A nanobody against a Thioclava lipocalin-family protein

The target is a lipocalin/cytosolic fatty-acid binding domain-containing protein from Thioclava sp. SK-1, possibly just one domain of it.

Target sequence: MRADDTSISSIVLFSPERFSGDWQVLESATQGCHGAPQHWRWDGTSRFTLSGVDCTGIKPTHLGGVAALTGPGARMMPDTGFGREPIWVLWVDQDYRIAVLGTPSGQFGQIIGRKGIEDRPDLRKAAREILEFNGYFPAAIGH

The site combines strand residues Gly35, Ala36, Pro37 and Arg41 with loop residues Gln31, Gly32, His34, Gly52, Val53, Ile58 through Leu63, and Lys115. The binder is a 113-residue nanobody, numbered sequentially rather than by an antibody scheme.

Starting binder: QVQLQESGGGLVQPGGSLRLSCAASGTNLEDSLVGWYRQAPGKERELVASIDSDGSTIYAESVEGRFTISRDNVKNTLYLQMNSLKPEDTAMYYCRDFYTDSWGQGTQVTVSS

Folding the sequences together gives this model.
């Protein structure tokens, strides 16, 4: 859950091509989601195809559908997955190894990472600080 | 207490088949997202296949068309039918119940010529 009086913003410079690929959930409020796969497949023009595990509800379920990139920055609109919440990338590191996802409504926040991210605890700490900057309490995203 | 017990691993020649089983107690697999992971030496665990409570399935690209996940709700048991096995399928295979965040102890699958 996010603090009501704190604004949220998505990143300005975003490469859907570099964001495309395989991620795993590192932190989520949904129990049982650590290490759950989350796949974003960029179509080259306007949409990601989503698959893997949806970690935004009460329990983990399969993730499906597409998410349209709806404007400048990293703002996506799912047609099915993520409870059909707008998904904003709040931060991604320079090499697209770790990312912070949130919603303008504050419904959920997540940290997702690539294979091998456990060698970079500094990036995970930075991701948690990004969530705090955007008004998320640490307990609202698990751990 | 949740317990997941894998069985059915072994040594098999390329092109062969194995069926893995995961018997569960302390949880109802019918109501959960459950799946199989594998871990080859020196690699991270990866999801191979999963089945949701509504019966939908997903597969890793590397196994699609060769592996089939299924669940027997009466026996509370998850299965992985592995056909057309390749040396790259060699790994320790783990059953996971996502809802309870529970793992089995693993069963070894070795595919060698």
């Amino acid at each position: 859950m996010r603090a009501d009086d704190t604004s949220i913003s998505s990143i300005v410079l975003f490469s859907p091509e570099r964001f495309s690929g395989d991620w795993q959930v590192l932190e989520s409020a949904t129990q049982g989601c650590h290490g759950a796969p989350q796949h974003w497949r960029w179509d080259g023009t306007s949409r990601f195809t989503l698959s893997g595990v949806d970690c935004t509800g009460i329990k983990p379920t399969h993730l499906g559908g597409v998410a349209a990139l709806t404007g400048p920055g990293a703002r996506m609109m799912p047609d099915t997955g993520f409870g059909r919440e707008p998904i904003w990338v709040l931060w991604v590191d320079q090499d697209y190894r770790i990312a912070v996802l949130g919603t303008p409504s504050g419904q959920f926040g997540q940290i997702i990472g690539r294979k091998g991210i456990e060698d970079r605890p500094d990036l995970r700490k930075a991701a948690r600080e990004i969530l705090e900057f955007n008004g998320y309490f640490p307990a609202a995203i698990g751990h | 207490q949740v317990q997941l017990q894998e069985s059915g691993g072994g040594l098999v020649q390329p092109g062969g088949s194995l069926r893995l089983s995961c018997a569960a107690s302390g949880t109802n697999l019918e109501d959960s997202l459950v799946g199989w992971y594998r871990q080859a030496p020196g690699k991270e665990r990866e999801l191979v296949a999963s089945i949701d409570s509504d019966g939908s399935t997903i597969y890793a690209e590397s196994v699609e068309g060769r592996f089939t996940i299924s669940r027997d709700n009466v026996k509370n048991t998850l299965y992985l039918q592995m056909n057309s096995l390749k040396p790259e399928d060699t790994a320790m295979y783990y059953c996971r119940d996502f809802y309870t965040d529970s793992w089995g102890q693993g069963t070894q699958v070795t595919v060698s010529s």

Every structure and binding effect described here is calculated, and none has been measured. Each candidate mutates the template, meaning the best design so far, and is compared with it. Mutated residues belong to the binder, and the residues they contact belong to the target.

Candidate 1. The mutation p.Ser50Asn replaces a CDR2 serine that hydrogen-bonds to target His62. The result is a far poorer predicted binder, and the starting design remains the template. No reliable binding arrangement emerges. Asparagine can also form hydrogen bonds, but its larger amide may not fit where the hydroxyl sits.

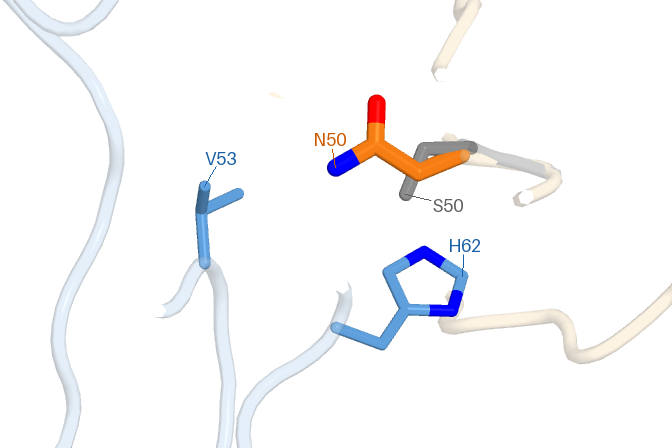
p.Ser50Asn overlaid on the template's pose near target Val53 and His62, with the old side chain gray, the new one orange and target residues blue. The close-ups each come from a single predicted structure, whose polar contacts are dashed; only those that persist from model to model count as bonds in the text.

Candidate 2. In CDR3, p.Arg96Thr changes an arginine that hydrogen-bonds to the backbone of target Gly32 and His34. This candidate is a poorer predicted binder and is dropped. Thr96 makes no consistent contact, probably because it is too short to reach the backbone carbonyls available to arginine.

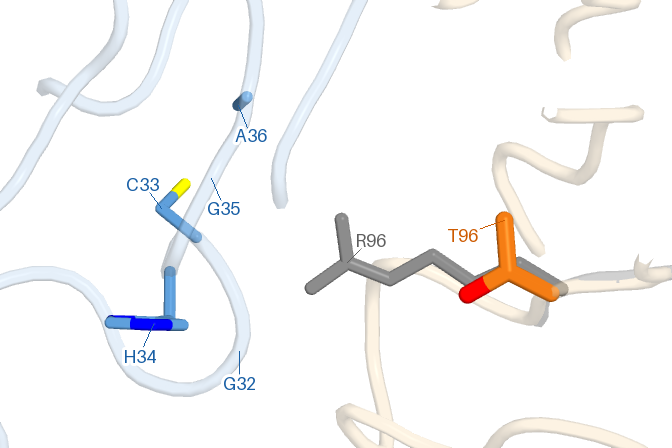
p.Arg96Thr with target Gly32, Cys33, His34, Gly35 and Ala36.

Candidate 3. The CDR3 ring altered by p.Phe98Asp rests against target Ala36, Val53 and Pro60. The mutation gives a poorer predicted binder, so the template stands. The nanobody docks differently, with Asp98 touching Ser51 and hydrogen-bonding to the Gly52 backbone. A small, charged group is probably a poor partner for the nonpolar patch that the ring covers.

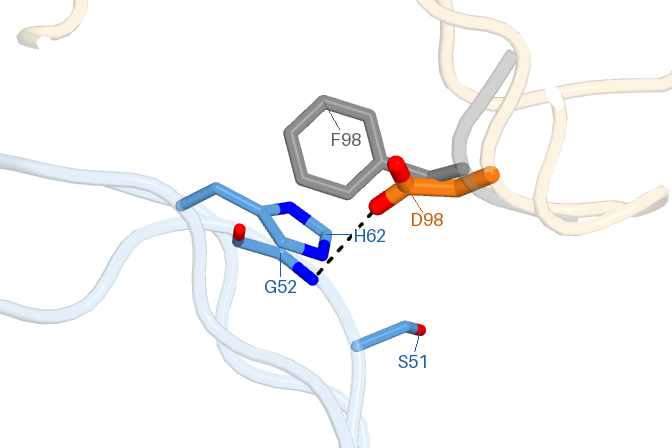
p.Phe98Asp with target Ser51, Gly52 and His62, the old binder overlaid on the new pose.

Candidate 4. Next door, p.Tyr99Val exchanges a tyrosine that lies against target Lys59. The candidate is a comparable predicted binder, and the template keeps its tyrosine. Val99 also touches Lys59, suggesting that this contact needs neither a ring nor a hydroxyl.

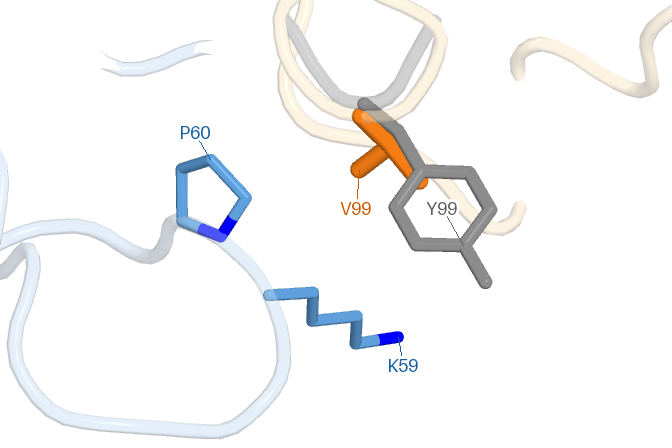
p.Tyr99Val with target Lys59 and Pro60.

Candidate 5. In CDR2, p.Ile58Ala shortens a side chain in contact with target Gly52 and His62. This is a better predicted binder and becomes the template. Ala58 touches only His62. Losing a contact does not explain the gain, though the branched isoleucine may fit awkwardly here.

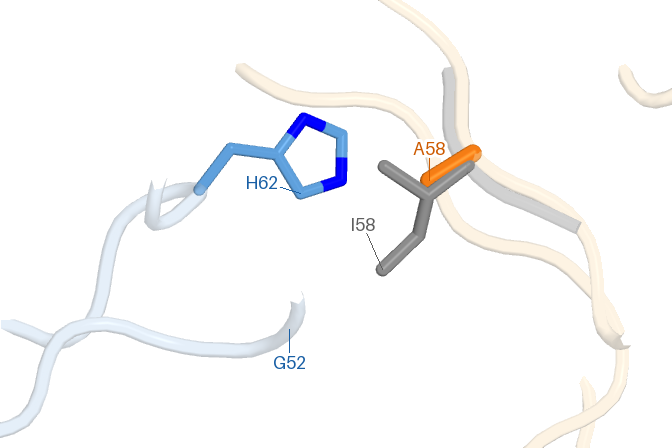
p.Ile58Ala with target Gly52 and His62.

Candidate 6. The mutation p.Ile51Gln affects a CDR2 residue that only grazes target His62. A poorer predicted binder results, and Ile51 stays. Gln51 is just as peripheral, so the contacts offer no explanation. This isoleucine usually faces the core of a nanobody, where a polar replacement could unsettle CDR2.

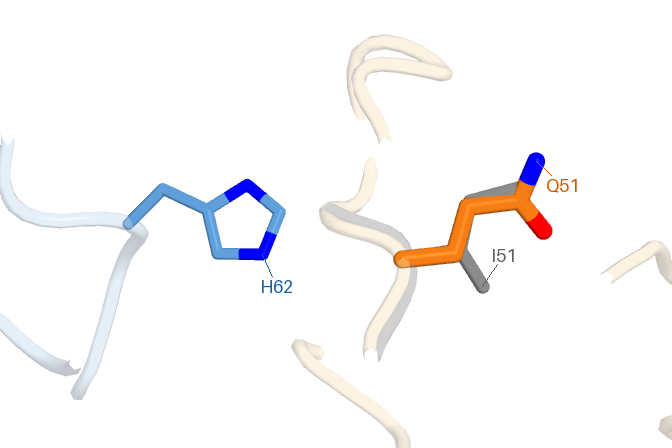
p.Ile51Gln with target His62.

Candidate 7. With p.Ser56Tyr, the change falls on another CDR2 serine that hydrogen-bonds to target His62. The candidate is a much poorer predicted binder and is set aside. Its position on the target is uncertain. Tyrosine carries its hydroxyl at the far end of a bulky ring, which probably cannot reproduce the serine's short-range bond.

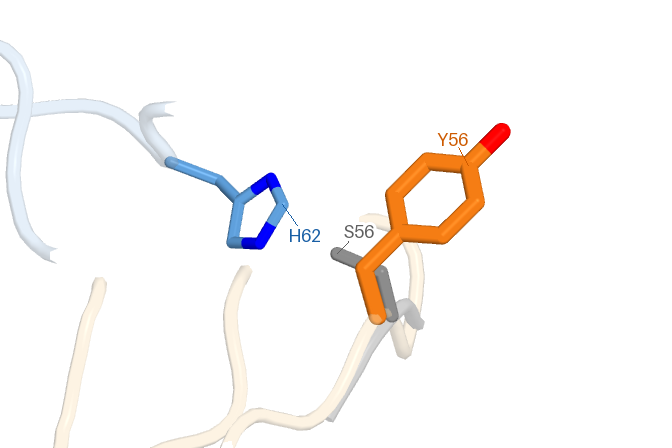
p.Ser56Tyr with target His62.

Candidate 8. In CDR1, p.Leu33Ser replaces a leucine nestled among target Val53, Pro60, Thr61 and His62. It yields a far poorer predicted binder, leaving the template unchanged. No dependable docking is found. A small polar side chain would leave this surface uncovered, suggesting that leucine acts as a hydrophobic anchor.

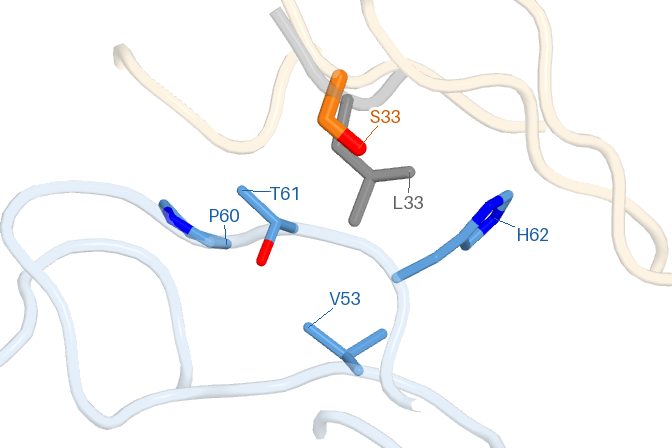
p.Leu33Ser overlaid on the template's pose, with target Val53, Pro60, Thr61 and His62.

Candidate 9. The mutation p.Ser50Asn returns, now alongside Ala58, in a template where Ser50 both presses against and hydrogen-bonds to target His62. Again the candidate is a far poorer predicted binder and is discarded. The complex cannot be modelled with confidence, so a smaller residue at binder position 58 does not appear to make room for the amide.

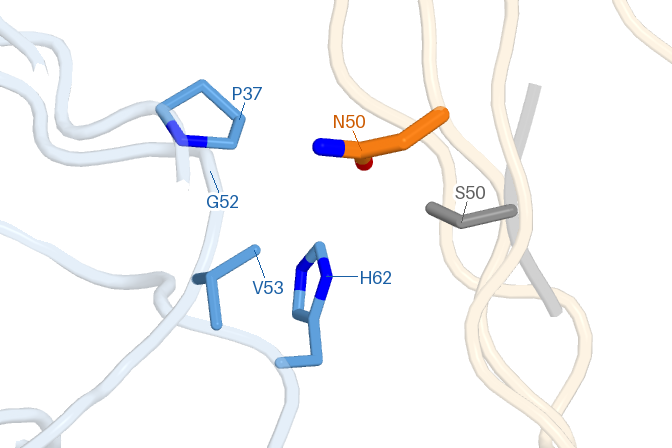
p.Ser50Asn with target Pro37, Gly52, Val53 and His62.

Candidate 10. In p.Phe98Tyr, a hydroxyl is added to the CDR3 ring, which in this template contacts target Val53 and Pro60. The outcome is a poorer predicted binder, and Phe98 is retained. Tyr98 keeps both contacts and also reaches Ala36. The loss may reflect the cost of placing a polar group against a nonpolar surface.

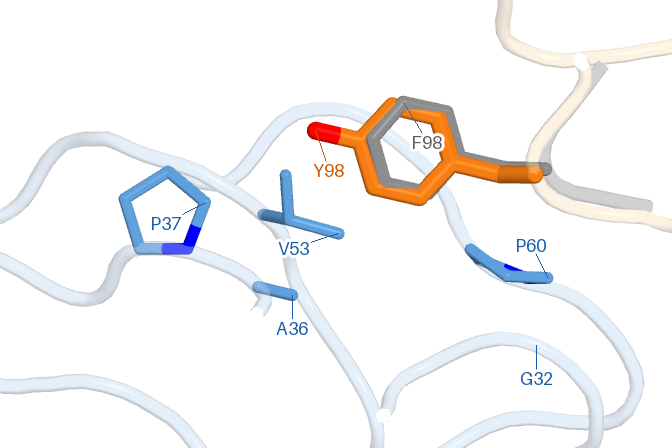
p.Phe98Tyr with target Gly32, Ala36, Pro37, Val53 and Pro60.

Candidate 11. The mutation p.Phe98Trp enlarges that same ring beside target Val53 and Pro60. This one is a much poorer predicted binder and goes no further. It has no trustworthy bound arrangement. Together with aspartate and tyrosine, tryptophan points to a space suited to a nonpolar group about the size of phenylalanine.

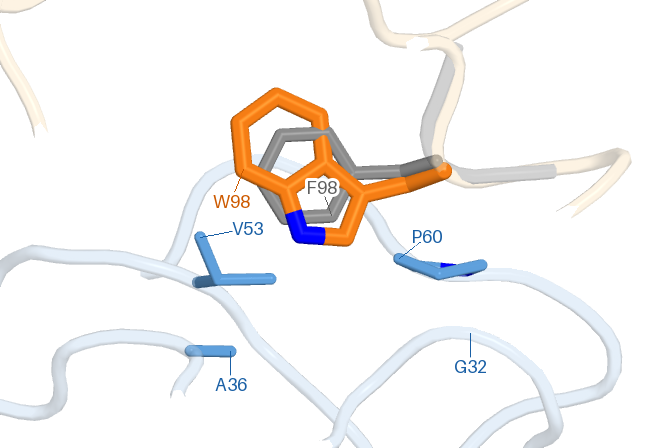
p.Phe98Trp overlaid on the template's pose, with target Gly32, Ala36, Val53 and Pro60.

Candidate 12. Back in CDR2, p.Ala58Met lengthens a side chain that touches only target His62. The candidate is a better predicted binder and takes over as the template. Met58 contacts both Gly52 and His62. Isoleucine does too, so shape is the likelier explanation: flexible, unbranched methionine may fill space that alanine leaves empty, without the awkward fit of isoleucine.

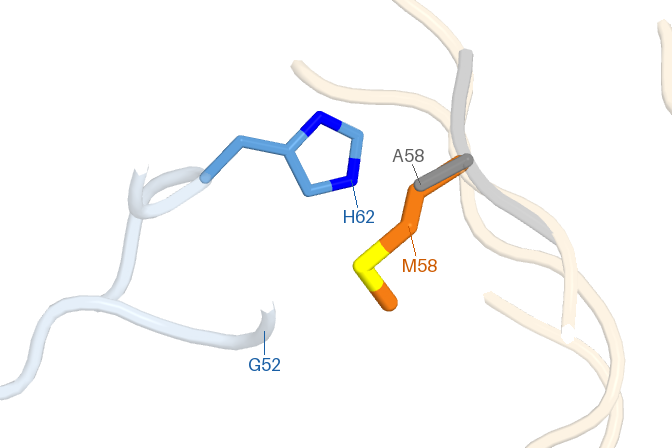
p.Ala58Met with target Gly52 and His62.

Candidate 13. The mutation p.Ser53Asp puts a negative charge at a CDR2 position that just brushes target Lys59. It makes neither a better nor a poorer predicted binder and is not carried forward. Asp53 does form a salt bridge with Lys59. The attraction may be offset by the cost of pulling the charged groups away from water.

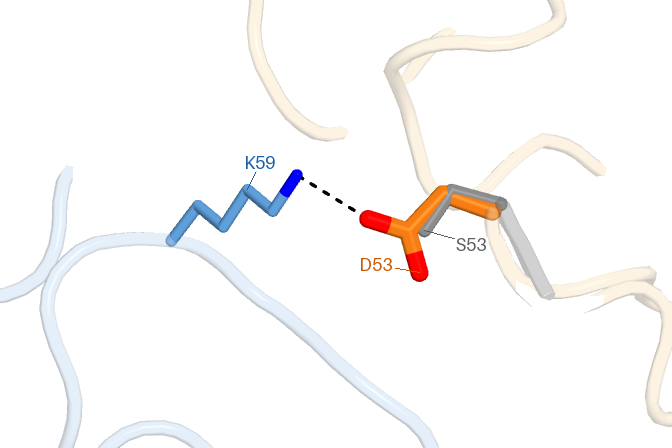
p.Ser53Asp with target Lys59.

Candidate 14. In CDR3, p.Asp101Leu replaces an aspartate that has only a marginal contact with target Gly32 in this template. The candidate is a far poorer predicted binder, so Asp101 stays. Leu101 lies against Gly32, which does not account for the loss. The aspartate might help shape CDR3 or position the binder's Arg96.

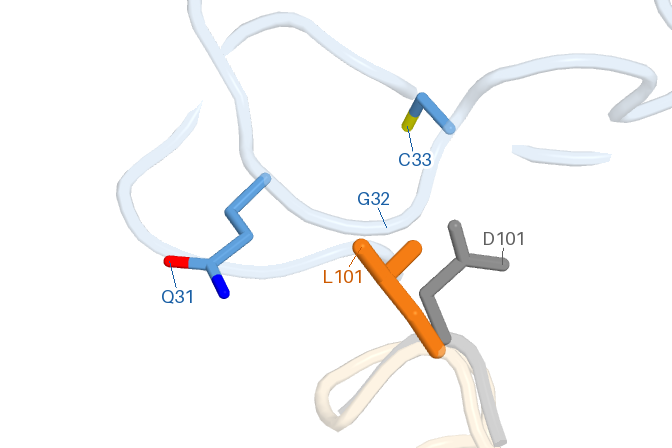
p.Asp101Leu with target Gln31, Gly32 and Cys33.

Candidate 15. The mutation p.Phe98Tyr is repeated on the Met58 template, where the ring touches target Ala36, Val53 and Pro60. This time it produces a far poorer predicted binder, and the template holds. Tyr98 touches the same residues, so the contacts alone do not explain the drop. As before, the hydroxyl may be too polar or take up too much room.

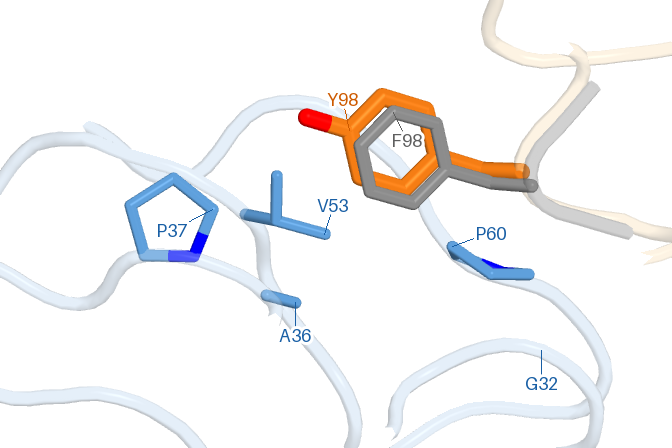
p.Phe98Tyr with target Gly32, Ala36, Pro37, Val53 and Pro60.

Candidate 16. The CDR2 aspartate changed by p.Asp52His sits against target Thr61 and His62 and hydrogen-bonds to the His62 backbone. A much poorer predicted binder results and is not kept. His52 touches only Thr61, and the binder's Phe98 loses its contact with target Ala36. The larger ring probably breaks the backbone bond and nudges the rest of the interface.

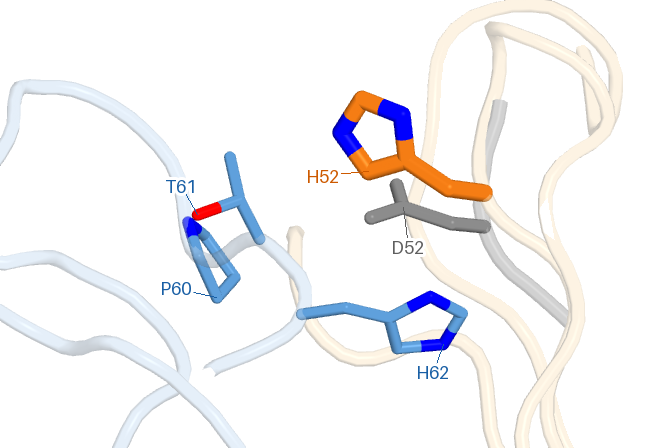
p.Asp52His with target Pro60, Thr61 and His62.

Candidate 17. In CDR1, p.Ser32Asp adds a negative charge at a position with no consistent target contact. The candidate is a far better predicted binder and becomes the template. Asp32 forms a salt bridge with target Lys59, and the binder's Tyr99 gains a contact with target Gln31. Since Asp53 pairs with the same lysine to no benefit, the placement of the charge, and perhaps the way CDR3 settles, seem to matter more than the pairing itself.

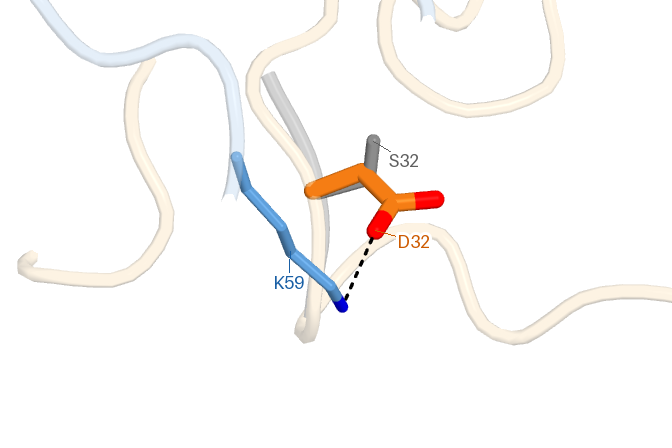
p.Ser32Asp with target Lys59.

Candidate 18. With p.Asp52Pro, the mutation again falls on the aspartate that contacts target Thr61 and His62 and bonds to the His62 backbone. It gives a far poorer predicted binder, and the template is unchanged. Pro52 touches His62 but loses Thr61 and the hydrogen bond. Histidine also loses that bond, suggesting that it is important, and proline may additionally distort CDR2.

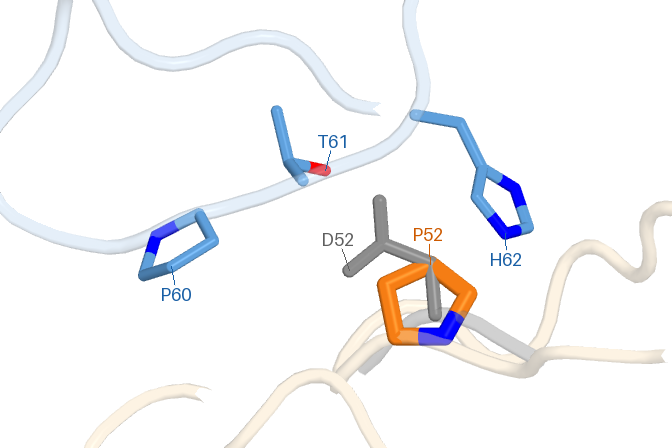
p.Asp52Pro with target Pro60, Thr61 and His62.

The best design overall is candidate 17, which differs from the start by p.Ser32Asp/p.Ile58Met. It is a far better predicted binder than the starting nanobody, and its interface is modelled with confidence.

Final binder: QVQLQESGGGLVQPGGSLRLSCAASGTNLEDDLVGWYRQAPGKERELVASIDSDGSTMYAESVEGRFTISRDNVKNTLYLQMNSLKPEDTAMYYCRDFYTDSWGQGTQVTVSS

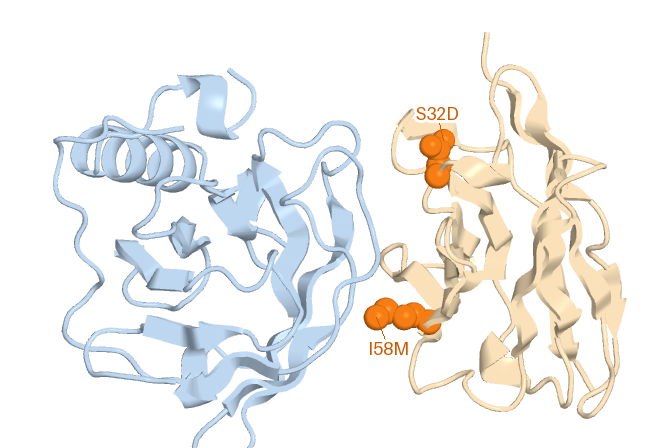
The whole final complex, with the target pale blue, the binder pale orange and the side chains that differ from the start as orange spheres.

The predictions favor a binder that surrounds target His62 with compact polar groups: Ser50 and Ser56 as hydrogen-bond partners, and Asp52 bonding to its backbone. Beside them, binder position 58 does best with flexible methionine. The nonpolar patch around target Val53 and Pro60 is best covered by Leu33 and Phe98. Target Lys59 favors an acidic partner at binder position 32, while the backbone of target Gly32 and His34 suits the long reach of Arg96. Binder positions 53 and 99 tolerate the substitutions tried. The final model also pairs binder Glu61 with target Arg41, though no candidate tests that salt bridge.

The predictions argue against bulkier residues at binder positions 50 and 56, loss of the Asp52 backbone bond, a small polar residue at 33, a short one at 96, and added polarity or size at 98. They also favor keeping Ile51 and Asp101, even though both make little contact with the target.